Target, a Group-specific protein from Clostridium (possibly one domain of it): MMNSKNQGKMELLKRKSRRNNLIKELERYVKIPSDPLLEVGVNTDFCKRVFEEINLIGDKHKIQGSNNKDTIELSKDYLIEFIKSTSINKEFARLLFYREHEIEAVKVPINDVINNINSILEILRFIDGYADFILIDDNFSFGICIERTEYFYEFCSWGIK
Starting binder, an antibody Fv with heavy and light variable domains: VH: EVKLDETGGGLVQPGRPMKLSCVASGFTFSDFYMNWVRQSPEKGLEWVAQIGNGGDDAETYYSDSVKGRFTISRDDSKSSVYLQMNNLRAEDMGIYYCTSSYEESHYWGQGTLVTVSA VL: DVVMTQTPLSLPVSLGDQASISCRSSQSFLYSSGSNFLHWYLQKPGQSPKLLIYKASKLYSGVPDRFSGSGSGTDFTLKISRVEAEDLGVYFCSQKYENKTTFGGGTKLEIK

In silico complex, binder last:
């Protein structure tokens, strides 16, 4: 059994490996900019604030089908239609990726996300159910969010025409 | 006022069946997910089964300990949920709660006791 | 199967104390924060459990603001800023993962 110091070092190395693998997955579909990841502490604070901002939105659009599979499919179709019909006046945003017990906010070109939305949703494992899509500006000037609850998906956006 | 009234508990011999019923009032029953949750001193709170909303398309889910033996069902016209329990075992004994939930609304009944005695 | 581990099992307090209860899941959500699926319940003596906090941090209707919840992934915490007599009982967390619900073993909040 490793002591607590060695266990902490091992977890940090595992996180670095997961981050590298995530970037490699994304490079197939998006042009990764320089400095695409935040330092771990900064990333934690950013993600915490993301959920605080989302929670301030009172009325969200609920998407529910006749069963779980239908709910997932309707929500996927809604998100894809929304994203493809939207005009965003920014080049980059952060897309949240859940890996193990960590959330990584990866800087991505918005146009690449739009053009490869089906592949991005596959990397997020959206069709597997119980996965979120969260695309947010670094300064929180806009966001496009769809989150799974026990019953349905909740969609919200701000700063979007 | 919300009410969930469980009935059907009692003493049953191992291997025999028992059916629990729960009648709901005070909310739009057809919108809610319904569950059975049991409580025993040895295992604490243990989720048993869930049936979703969606009428004829309602999905059911079971804990591994009861799958294949228990069947959850609902009748929205009677605002009722049922638990058919077959081949009862000693480990199935406890207080069975009917619960309902949707969004921010979560309700629990008072429970019905199931005793399995050899 | 998911295992929900609560600590402490028993928490003796004096009225007015701050209390903190931890819940840890053996299974992290791979594709979400997990917060939407984590709830806290209070069971008072002789009663059925009642919801206190849903989605990890949101207070259920009628629950006083001295209660708060936090956490994500595998580690979640319920806090009471000032314990009152009506807060005594057994606290349970629950997590829904892949359509199955698992309860924690409970934490008994009691007067020392």
């Amino acid at each position: 059994m490793m002591n607590s110091k060695n266990q902490g070092k091992m977890e940090l190395l595992k996180r670095k490996s997961r981050r590298n693998n995530l970037i490699k997955e994304l490079e197939r579909y998006v042009k990764i900019p320089s400095d695409p990841l935040l330092e771990v502490g900064v990333n934690t604070d950013f993600c915490k604030r993301v959920f605080e901002e989302i929670n301030l939105i009172g009325d969200k659009h609920k998407i529910q089908g006749s069963n779980n599979k239908d709910t997932i499919e309707l929500s996927k179709d809604y998100l894809i239609e929304f994203i493809k019909s939207t005009s965003i006046n920014k080049e980059f945003a952060r897309l949240l990726f859940y890996r193990e017990h960590e959330i990584e906010a990866v800087k991505v070109p918005i146009n690449d996300v739009i053009n490869n939305i089906n592949s991005i949703l596959e990397i997020l494992r959206f069709i597997d159910g119980y996965a979120d899509f969260i695309l947010i500006d670094d300064n929180f000037s806009f966001g496009i969010c769809i989150e799974r609850t026990e019953y349905f998906y909740e969609f919200c956006s701000w700063g979007i025409k | 006022e919300v009410k969930l009234d469980e009935t059907g508990g009692g003493l049953v011999q191992p291997g025999r069946p028992m059916k629990l019923s729960c009648v709901a009032s005070g909310f739009t029953f057809s919108d809610f997910y319904m569950n059975w949750v049991r409580q025993s001193p040895e295992k604490g709170l243990e989720w048993v089964a869930q049936i979703g909303n969606g009428g004829d398309d309602a999905e059911t889910y079971y804990s591994d300990s009861v799958k294949g033996r228990f069947t959850i069902s609902r009748d929205d016209s009677k605002s009722s949920v049922y638990l058919q329990m077959n081949n009862l075992r000693a480990e199935d004994m406890g207080i069975y709660y009917c619960t309902s939930s949707y969004e921010e609304s979560h309700y629990w009944g008072q429970g019905t006791l199931v005793t399995v005695s050899a | 199967d998911v295992v929900m581990t609560q600590t402490p099992l028993s928490l003796p307090v004096s009225l007015g104390d701050q209390a903190s209860i931890s819940c840890r899941s053996s299974q992290s959500f791979l594709y979400s924060s997990g917060s939407n699926f984590l709830h806290w319940y209070l069971q008072k003596p002789g009663q059925s459990p009642k919801l206190l906090i849903y989605k990890a941090s949101k207070l259920y209707s009628g629950v006083p603001d001295r209660f708060s919840g936090s956490g994500s992934g595998t580690d979640f915490t319920l806090k009471i800023s000032r314990v009152e007599a009506e807060d005594l009982g057994v606290y349970f967390c629950s997590q829904k993962y892949e359509n199955k619900t698992t309860f924690g073993g409970g934490t008994k909040l009691e007067i020392k």

Numbering is sequential along each chain. Both the structures and the binding outcomes here are predictions from modeled complexes; nothing has been measured.

The modeled site has three parts. The heavy chain faces a polar target loop, Q64 to N68, where N53 and E59 form H-bonds and D57 packs on S66. Heavy Y33, S101 and Y102 meet target Y151, and heavy E103 pairs with K62. The light chain covers the rest: Y31 lies on R125 and A131, F37 and N99 meet Y130, H39 and K96 meet E150, and K55 pairs with E154. In each round, changes are made to the parent sequence, meaning the best design so far.

Round 1: If we make heavy Y102->G + light K58->N + light E98->N, do we lose predicted affinity?

Heavy Y102, in CDR-H3, H-bonds to target Q64 and packs on Y151 and F152. Light K58 (CDR-L2) only grazes N55, and light E98 (CDR-L3) has no steady target contact.

Result: Yes, predicted affinity falls, and by a large margin. The model finds no trustworthy arrangement, so there are no new contacts to read. Glycine has no side chain to replace the tyrosine's ring and hydroxyl, which probably matters, though the three changes aren't separated. The parent stays.

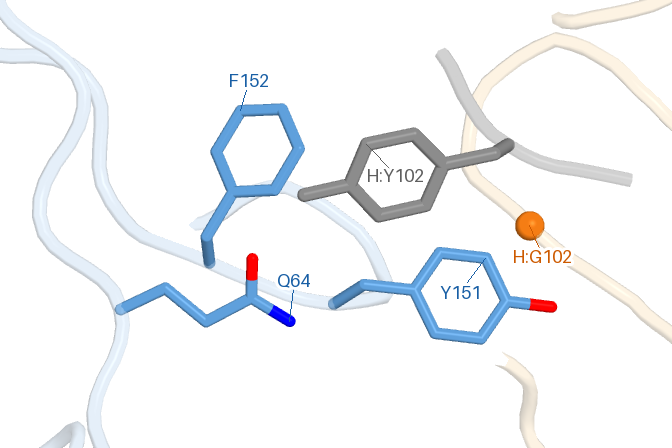
Heavy Y102->G beside target Q64, Y151 and F152, with the old side chain in gray, the new one in orange and the target in blue. The close-ups each come from a single predicted structure, whose polar contacts are dashed; the text counts only contacts that most of the models share.

Round 2: Would you be so kind as to tell me whether the heavy D57->L + light S28->A + light S32->G variant is predicted to bind more tightly or more loosely than the parent sequence?

Heavy D57 (CDR-H2) packs on target S66. In CDR-L1, light S28 packs on H101, while S32 sits lightly against Y98, Y130 and D132.

Result: Neither; it is predicted to bind about as well. L57 now packs on N67, A28 stays on H101, and the backbone of G32 H-bonds to D132. Light K96 gains a salt bridge with E150, but heavy N53 loses its H-bond to Q64. Gains and losses may simply offset each other. The parent stays.

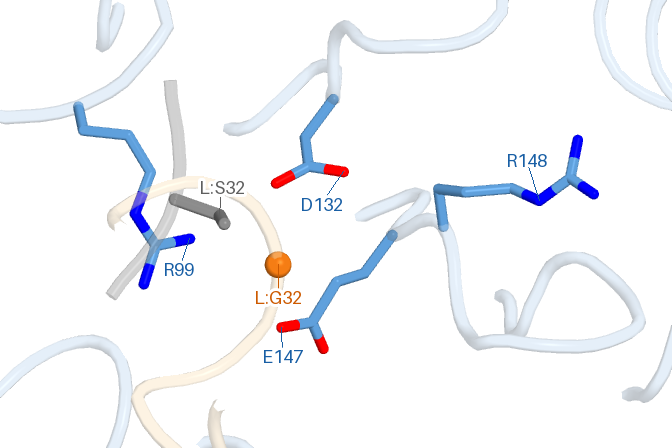
Light S32->G, with the old binder laid onto the new pose, near target R99, D132, E147 and R148.

Round 3: Is the light F29->V + light Y31->G + light S33->E variant a poorer predicted binder than the parent sequence?

All three sit in CDR-L1. Y31 does the most, packing on target R125 and A131 and sharing a backbone-to-backbone H-bond with D132. F29 brushes E100, and S33 brushes Y98 and I103.

Result: Yes, it is predicted to be a poorer binder. The pose shifts: G31 only skims E100, E33 lands near D132, and heavy E59 loses its hold on N68. Losing the tyrosine side chain likely hurts, but the other two changes could contribute. The parent stays.

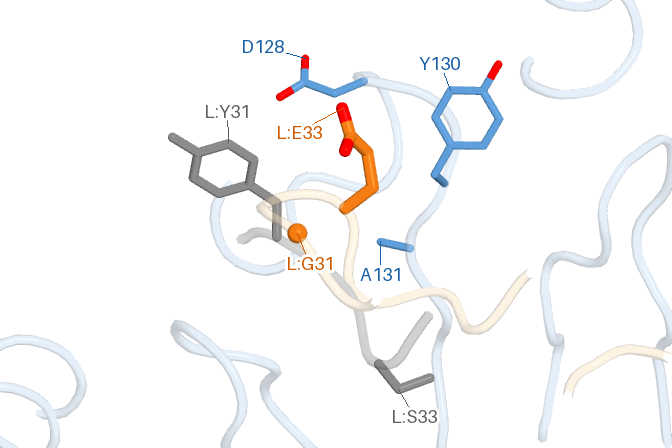
Light Y31->G and S33->E, with the old binder laid onto the new pose, near target D128, Y130 and A131.

Round 4: Claim: the heavy Y33->R + light K58->R variant and the parent sequence are predicted to bind about equally. True or false?

Heavy Y33, in CDR-H1, packs on target Y151. Light K58 barely reaches N55.

Result: False; the variant is predicted to bind far worse, with no reliable pose to inspect. Since K58->R keeps the positive charge, the likelier problem is at 33, where a charged, flexible side chain replaces an aromatic one. That remains an inference. The parent stays.

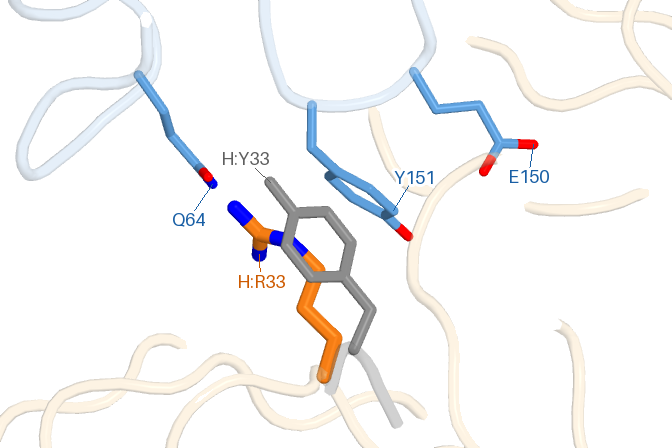
Heavy Y33->R near target Q64, E150 and Y151.

Round 5: Suppose someone swapped in heavy N53->Y + heavy Y102->L. Would that be a predicted upgrade for binding?

Heavy N53 (CDR-H2) H-bonds to target Q64. Heavy Y102 H-bonds to the same glutamine and packs on Y151 and F152.

Result: No, it is a predicted downgrade. Y53 is busy, packing on Q64, S66 and N67 and H-bonding to Q64, T71 and the backbone of G65. L102, however, only touches Y151 lightly, and heavy E59 lets go of N68. Leucine offers neither an aromatic ring nor a polar group, so the new contacts at 53 may not cover the loss at 102. The parent stays.

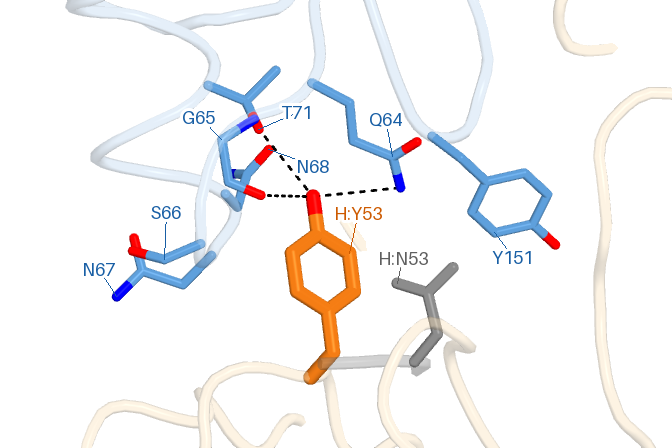
Heavy N53->Y near target Q64, G65, S66, N67, N68, T71 and Y151.

Round 6: Is predicted binding worse or better with heavy S101->R + light F29->Y + light N99->V?

Heavy S101 (CDR-H3) H-bonds to target Y151. Light F29 brushes E100, and light N99 (CDR-L3) H-bonds to and packs on Y130.

Result: Neither; it is predicted to be about unchanged. R101 forms a salt bridge with E150 and packs on Y151, and Y29 packs on Y130, while V99 keeps only a faint touch there. Heavy N53 and E59 lose their H-bonds to the polar loop. The new charge pairing may be paying for those losses. The parent stays.

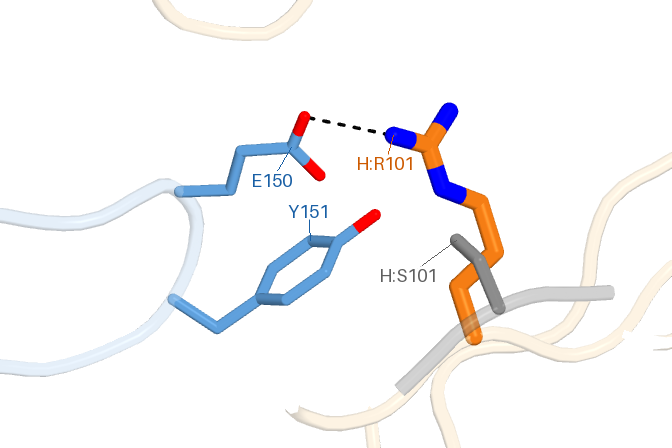
Heavy S101->R near target E150 and Y151.

Round 7: If we make heavy S101->F + light Y31->L, do we lose predicted affinity?

Heavy S101 H-bonds to target Y151. Light Y31 packs on R125 and A131 and pairs with D132 backbone to backbone.

Result: Yes, predicted affinity drops sharply, and the model settles on no dependable pose. Both new side chains are purely hydrophobic, which may suit this polar, charged surface poorly. Which one does more harm is unknown. The parent stays.

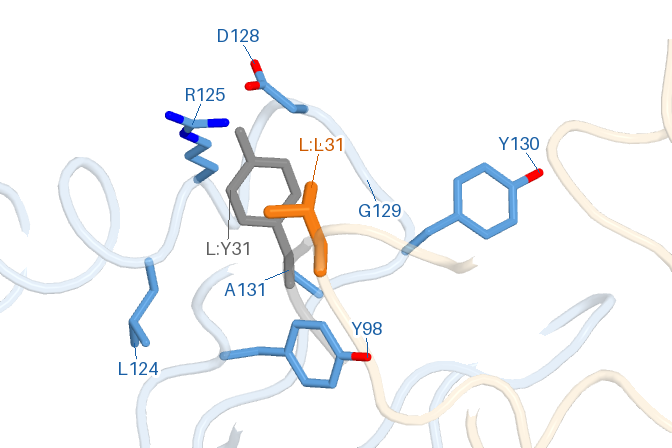
Light Y31->L near target Y98, L124, R125, D128, G129, Y130 and A131.

Round 8: Would you kindly say whether light F29->I + light Y31->E + light S32->D is predicted to bind more tightly or more loosely than the parent sequence?

These are CDR-L1 neighbors. Y31 packs on target R125 and A131 and shares the backbone H-bond with D132, S32 lies close to Y98, Y130 and D132, and F29 brushes E100.

Result: More loosely, unfortunately, and by a large predicted margin, again without a credible pose. Two added negative charges near D132 may repel it, though the loss of the tyrosine ring is just as plausible. The parent stays.

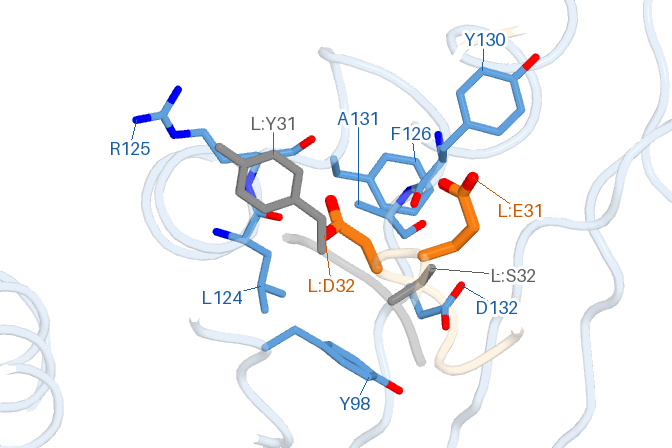
Light Y31->E and S32->D, with the variant laid onto the earlier design's pose, near target Y98, L124, R125, F126, Y130, A131 and D132.

Round 9: Is the heavy E59->D + light L30->Y variant a poorer predicted binder than the parent sequence?

Heavy E59 (CDR-H2) packs on target N67 and N68, and its side chain H-bonds to the backbone of N68. Light L30 (CDR-L1) sits lightly against Y98 and R99.

Result: No, it is predicted to be a far better binder. D59 keeps the H-bond to N68 and the packing on N67, Y30 lightly touches Y98 and R125, and the backbone of heavy D57 gains an H-bond to N67. These modest shifts don't explain so large a gain, and the two changes aren't separated. Both carry forward into a new parent.

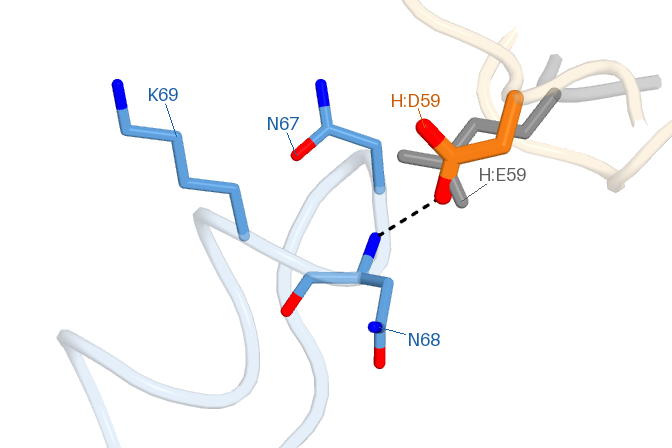
Heavy E59->D near target N67, N68 and K69.

Round 10: Claim: the heavy Y33->K + light S33->F + light H39->R variant and the parent sequence are predicted to bind about equally. True or false?

Heavy Y33 packs on target Y151. In CDR-L1, light H39 H-bonds to E150, and light S33 barely meets F51 and Y98.

Result: False; the variant is predicted to bind far worse, with no pose worth interpreting. As with arginine earlier, a positive charge replaces the aromatic ring at heavy 33, a likely but unisolated cause. The parent stays.

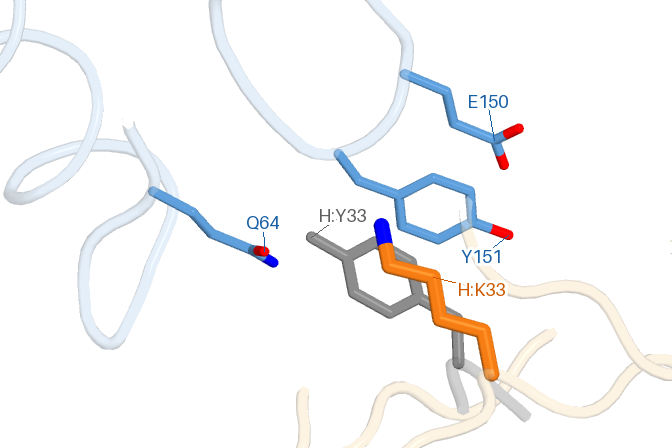
Heavy Y33->K near target Q64, E150 and Y151.

Round 11: Suppose someone swapped in heavy D57->Y + heavy D59->Y + light S33->I. Would that be a predicted upgrade for binding?

Heavy D57 packs on target S66 and uses its backbone to H-bond to N67. Heavy D59 packs on N67 and H-bonds to the backbone of N68. Light S33 is a marginal contact.

Result: No, it is a large predicted downgrade, and no pose can be trusted. Two bulky rings replace two small acids against the polar loop, so crowding is a reasonable guess. The parent stays.

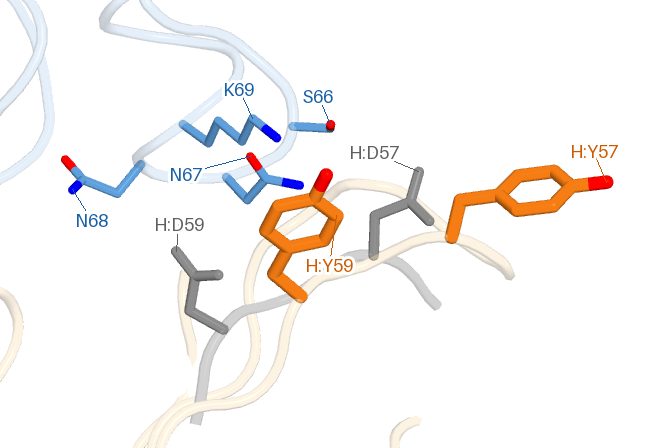
Heavy D59->Y and D57->Y near target S66, N67, N68 and K69.

Round 12: Is predicted binding worse or better with heavy D59->Q + light N36->R?

Heavy D59 holds N67 and the backbone of N68. Light N36, in CDR-L1, H-bonds to the backbone of target R148.

Result: Worse, by a wide predicted margin, with no reliable pose. Glutamine is longer than aspartate and lacks its charge, while arginine brings a positive charge close to R148. Either could be to blame. The parent stays.

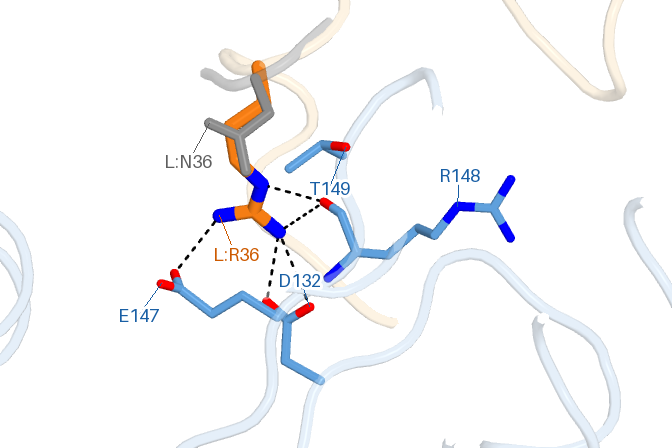
Light N36->R near target D132, E147, R148 and T149.

Round 13: If we make heavy E103->D + light S28->G + light N99->D, do we lose predicted affinity?

Heavy E103 (CDR-H3) forms a salt bridge with target K62 and packs on F152. Light S28 packs on H101, and light N99 H-bonds to and packs on Y130.

Result: No, we gain it, by a plain predicted margin. D103 keeps both the salt bridge and the packing, though it sits near the like-charged E154. G28 touches nothing steadily, D99 barely meets Y130, and light K55 now pairs with E154. The preserved acid at 103 fits K62, but the contacts don't show which change brings the gain. All three carry forward into a new parent.

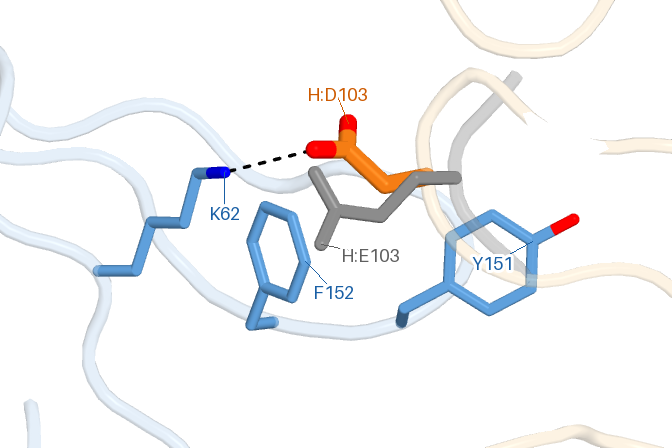
Heavy E103->D near target K62, Y151 and F152.

Round 14: Would you be so kind as to say whether heavy Y102->Q + light N36->R is predicted to bind more tightly or more loosely than the parent sequence?

Heavy Y102 H-bonds to target Q64 and packs on Q64, Y151 and F152. Light N36 H-bonds to the backbone of R148 and packs on T149.

Result: More loosely, according to the prediction. R36 gains a salt bridge with E147 and keeps its H-bond to the backbone of R148, yet Q102 only grazes Y151, and heavy N53 loses Q64. The missing aromatic ring at 102 probably outweighs the new charge pair. The parent stays.

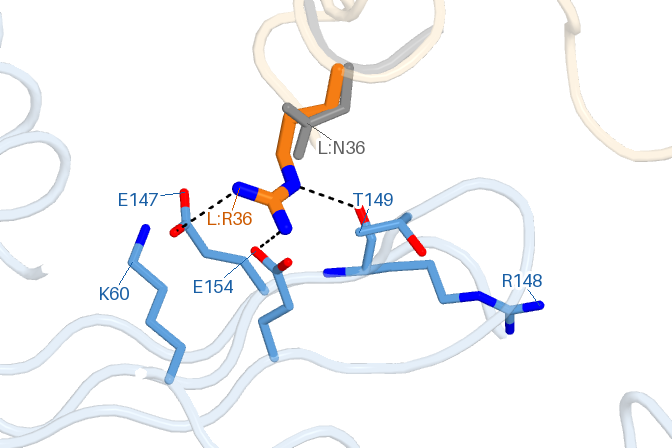
Light N36->R near target K60, E147, R148, T149 and E154.

The best design is therefore the round 13 variant, predicted to bind far better than the start. It carries heavy E59->D + heavy E103->D + light S28->G + light L30->Y + light N99->D.

Final binder: VH: EVKLDETGGGLVQPGRPMKLSCVASGFTFSDFYMNWVRQSPEKGLEWVAQIGNGGDDADTYYSDSVKGRFTISRDDSKSSVYLQMNNLRAEDMGIYYCTSSYDESHYWGQGTLVTVSA VL: DVVMTQTPLSLPVSLGDQASISCRSSQGFYYSSGSNFLHWYLQKPGQSPKLLIYKASKLYSGVPDRFSGSGSGTDFTLKISRVEAEDLGVYFCSQKYEDKTTFGGGTKLEIK

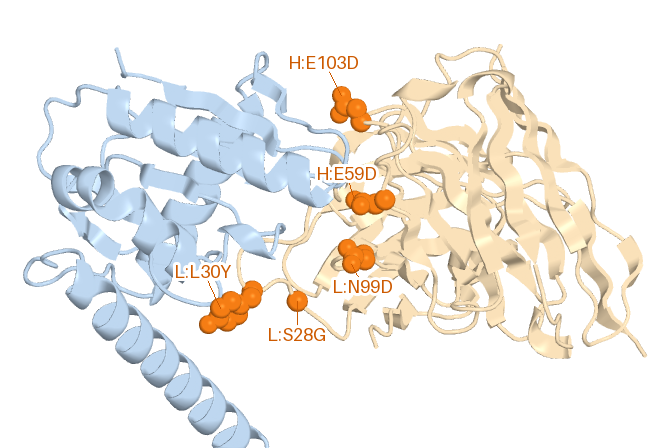
The whole final complex, with the target in pale blue, the binder in pale orange and the side chains that differ from the start as orange spheres.

What does this target want from a binder? The predictions favor a tyrosine at heavy 102, reaching Q64, Y151 and F152; glycine, leucine and glutamine all appear in weaker variants. They also favor an aromatic at heavy 33 against Y151, since the variants with arginine or lysine there fall far behind. Light 31 looks similar: tyrosine stays, while glycine, leucine and glutamate each come with losses. Every one of those variants carried other changes, so these are strong hints rather than isolated effects.

Acids suit the heavy chain's edge. A short one at 59 holds the N67 and N68 loop, where tyrosine and glutamine fare badly in combination, and one at 103 pairs with K62. On the light chain, K55 answers E154, and H39 and K96 sit well against E150. Asparagine at light 36 looks worth keeping, as arginine appears only in losing pairs, even when it finds E147.

Other positions seem more forgiving. Light 28 and 99 accept small changes within neutral or better combinations, and leucine at heavy 57 appears in a neutral one. What the predictions advise against is positive charge at heavy 33, bulky rings at heavy 57 and 59 together, and trading away the tyrosines at heavy 102 and light 31.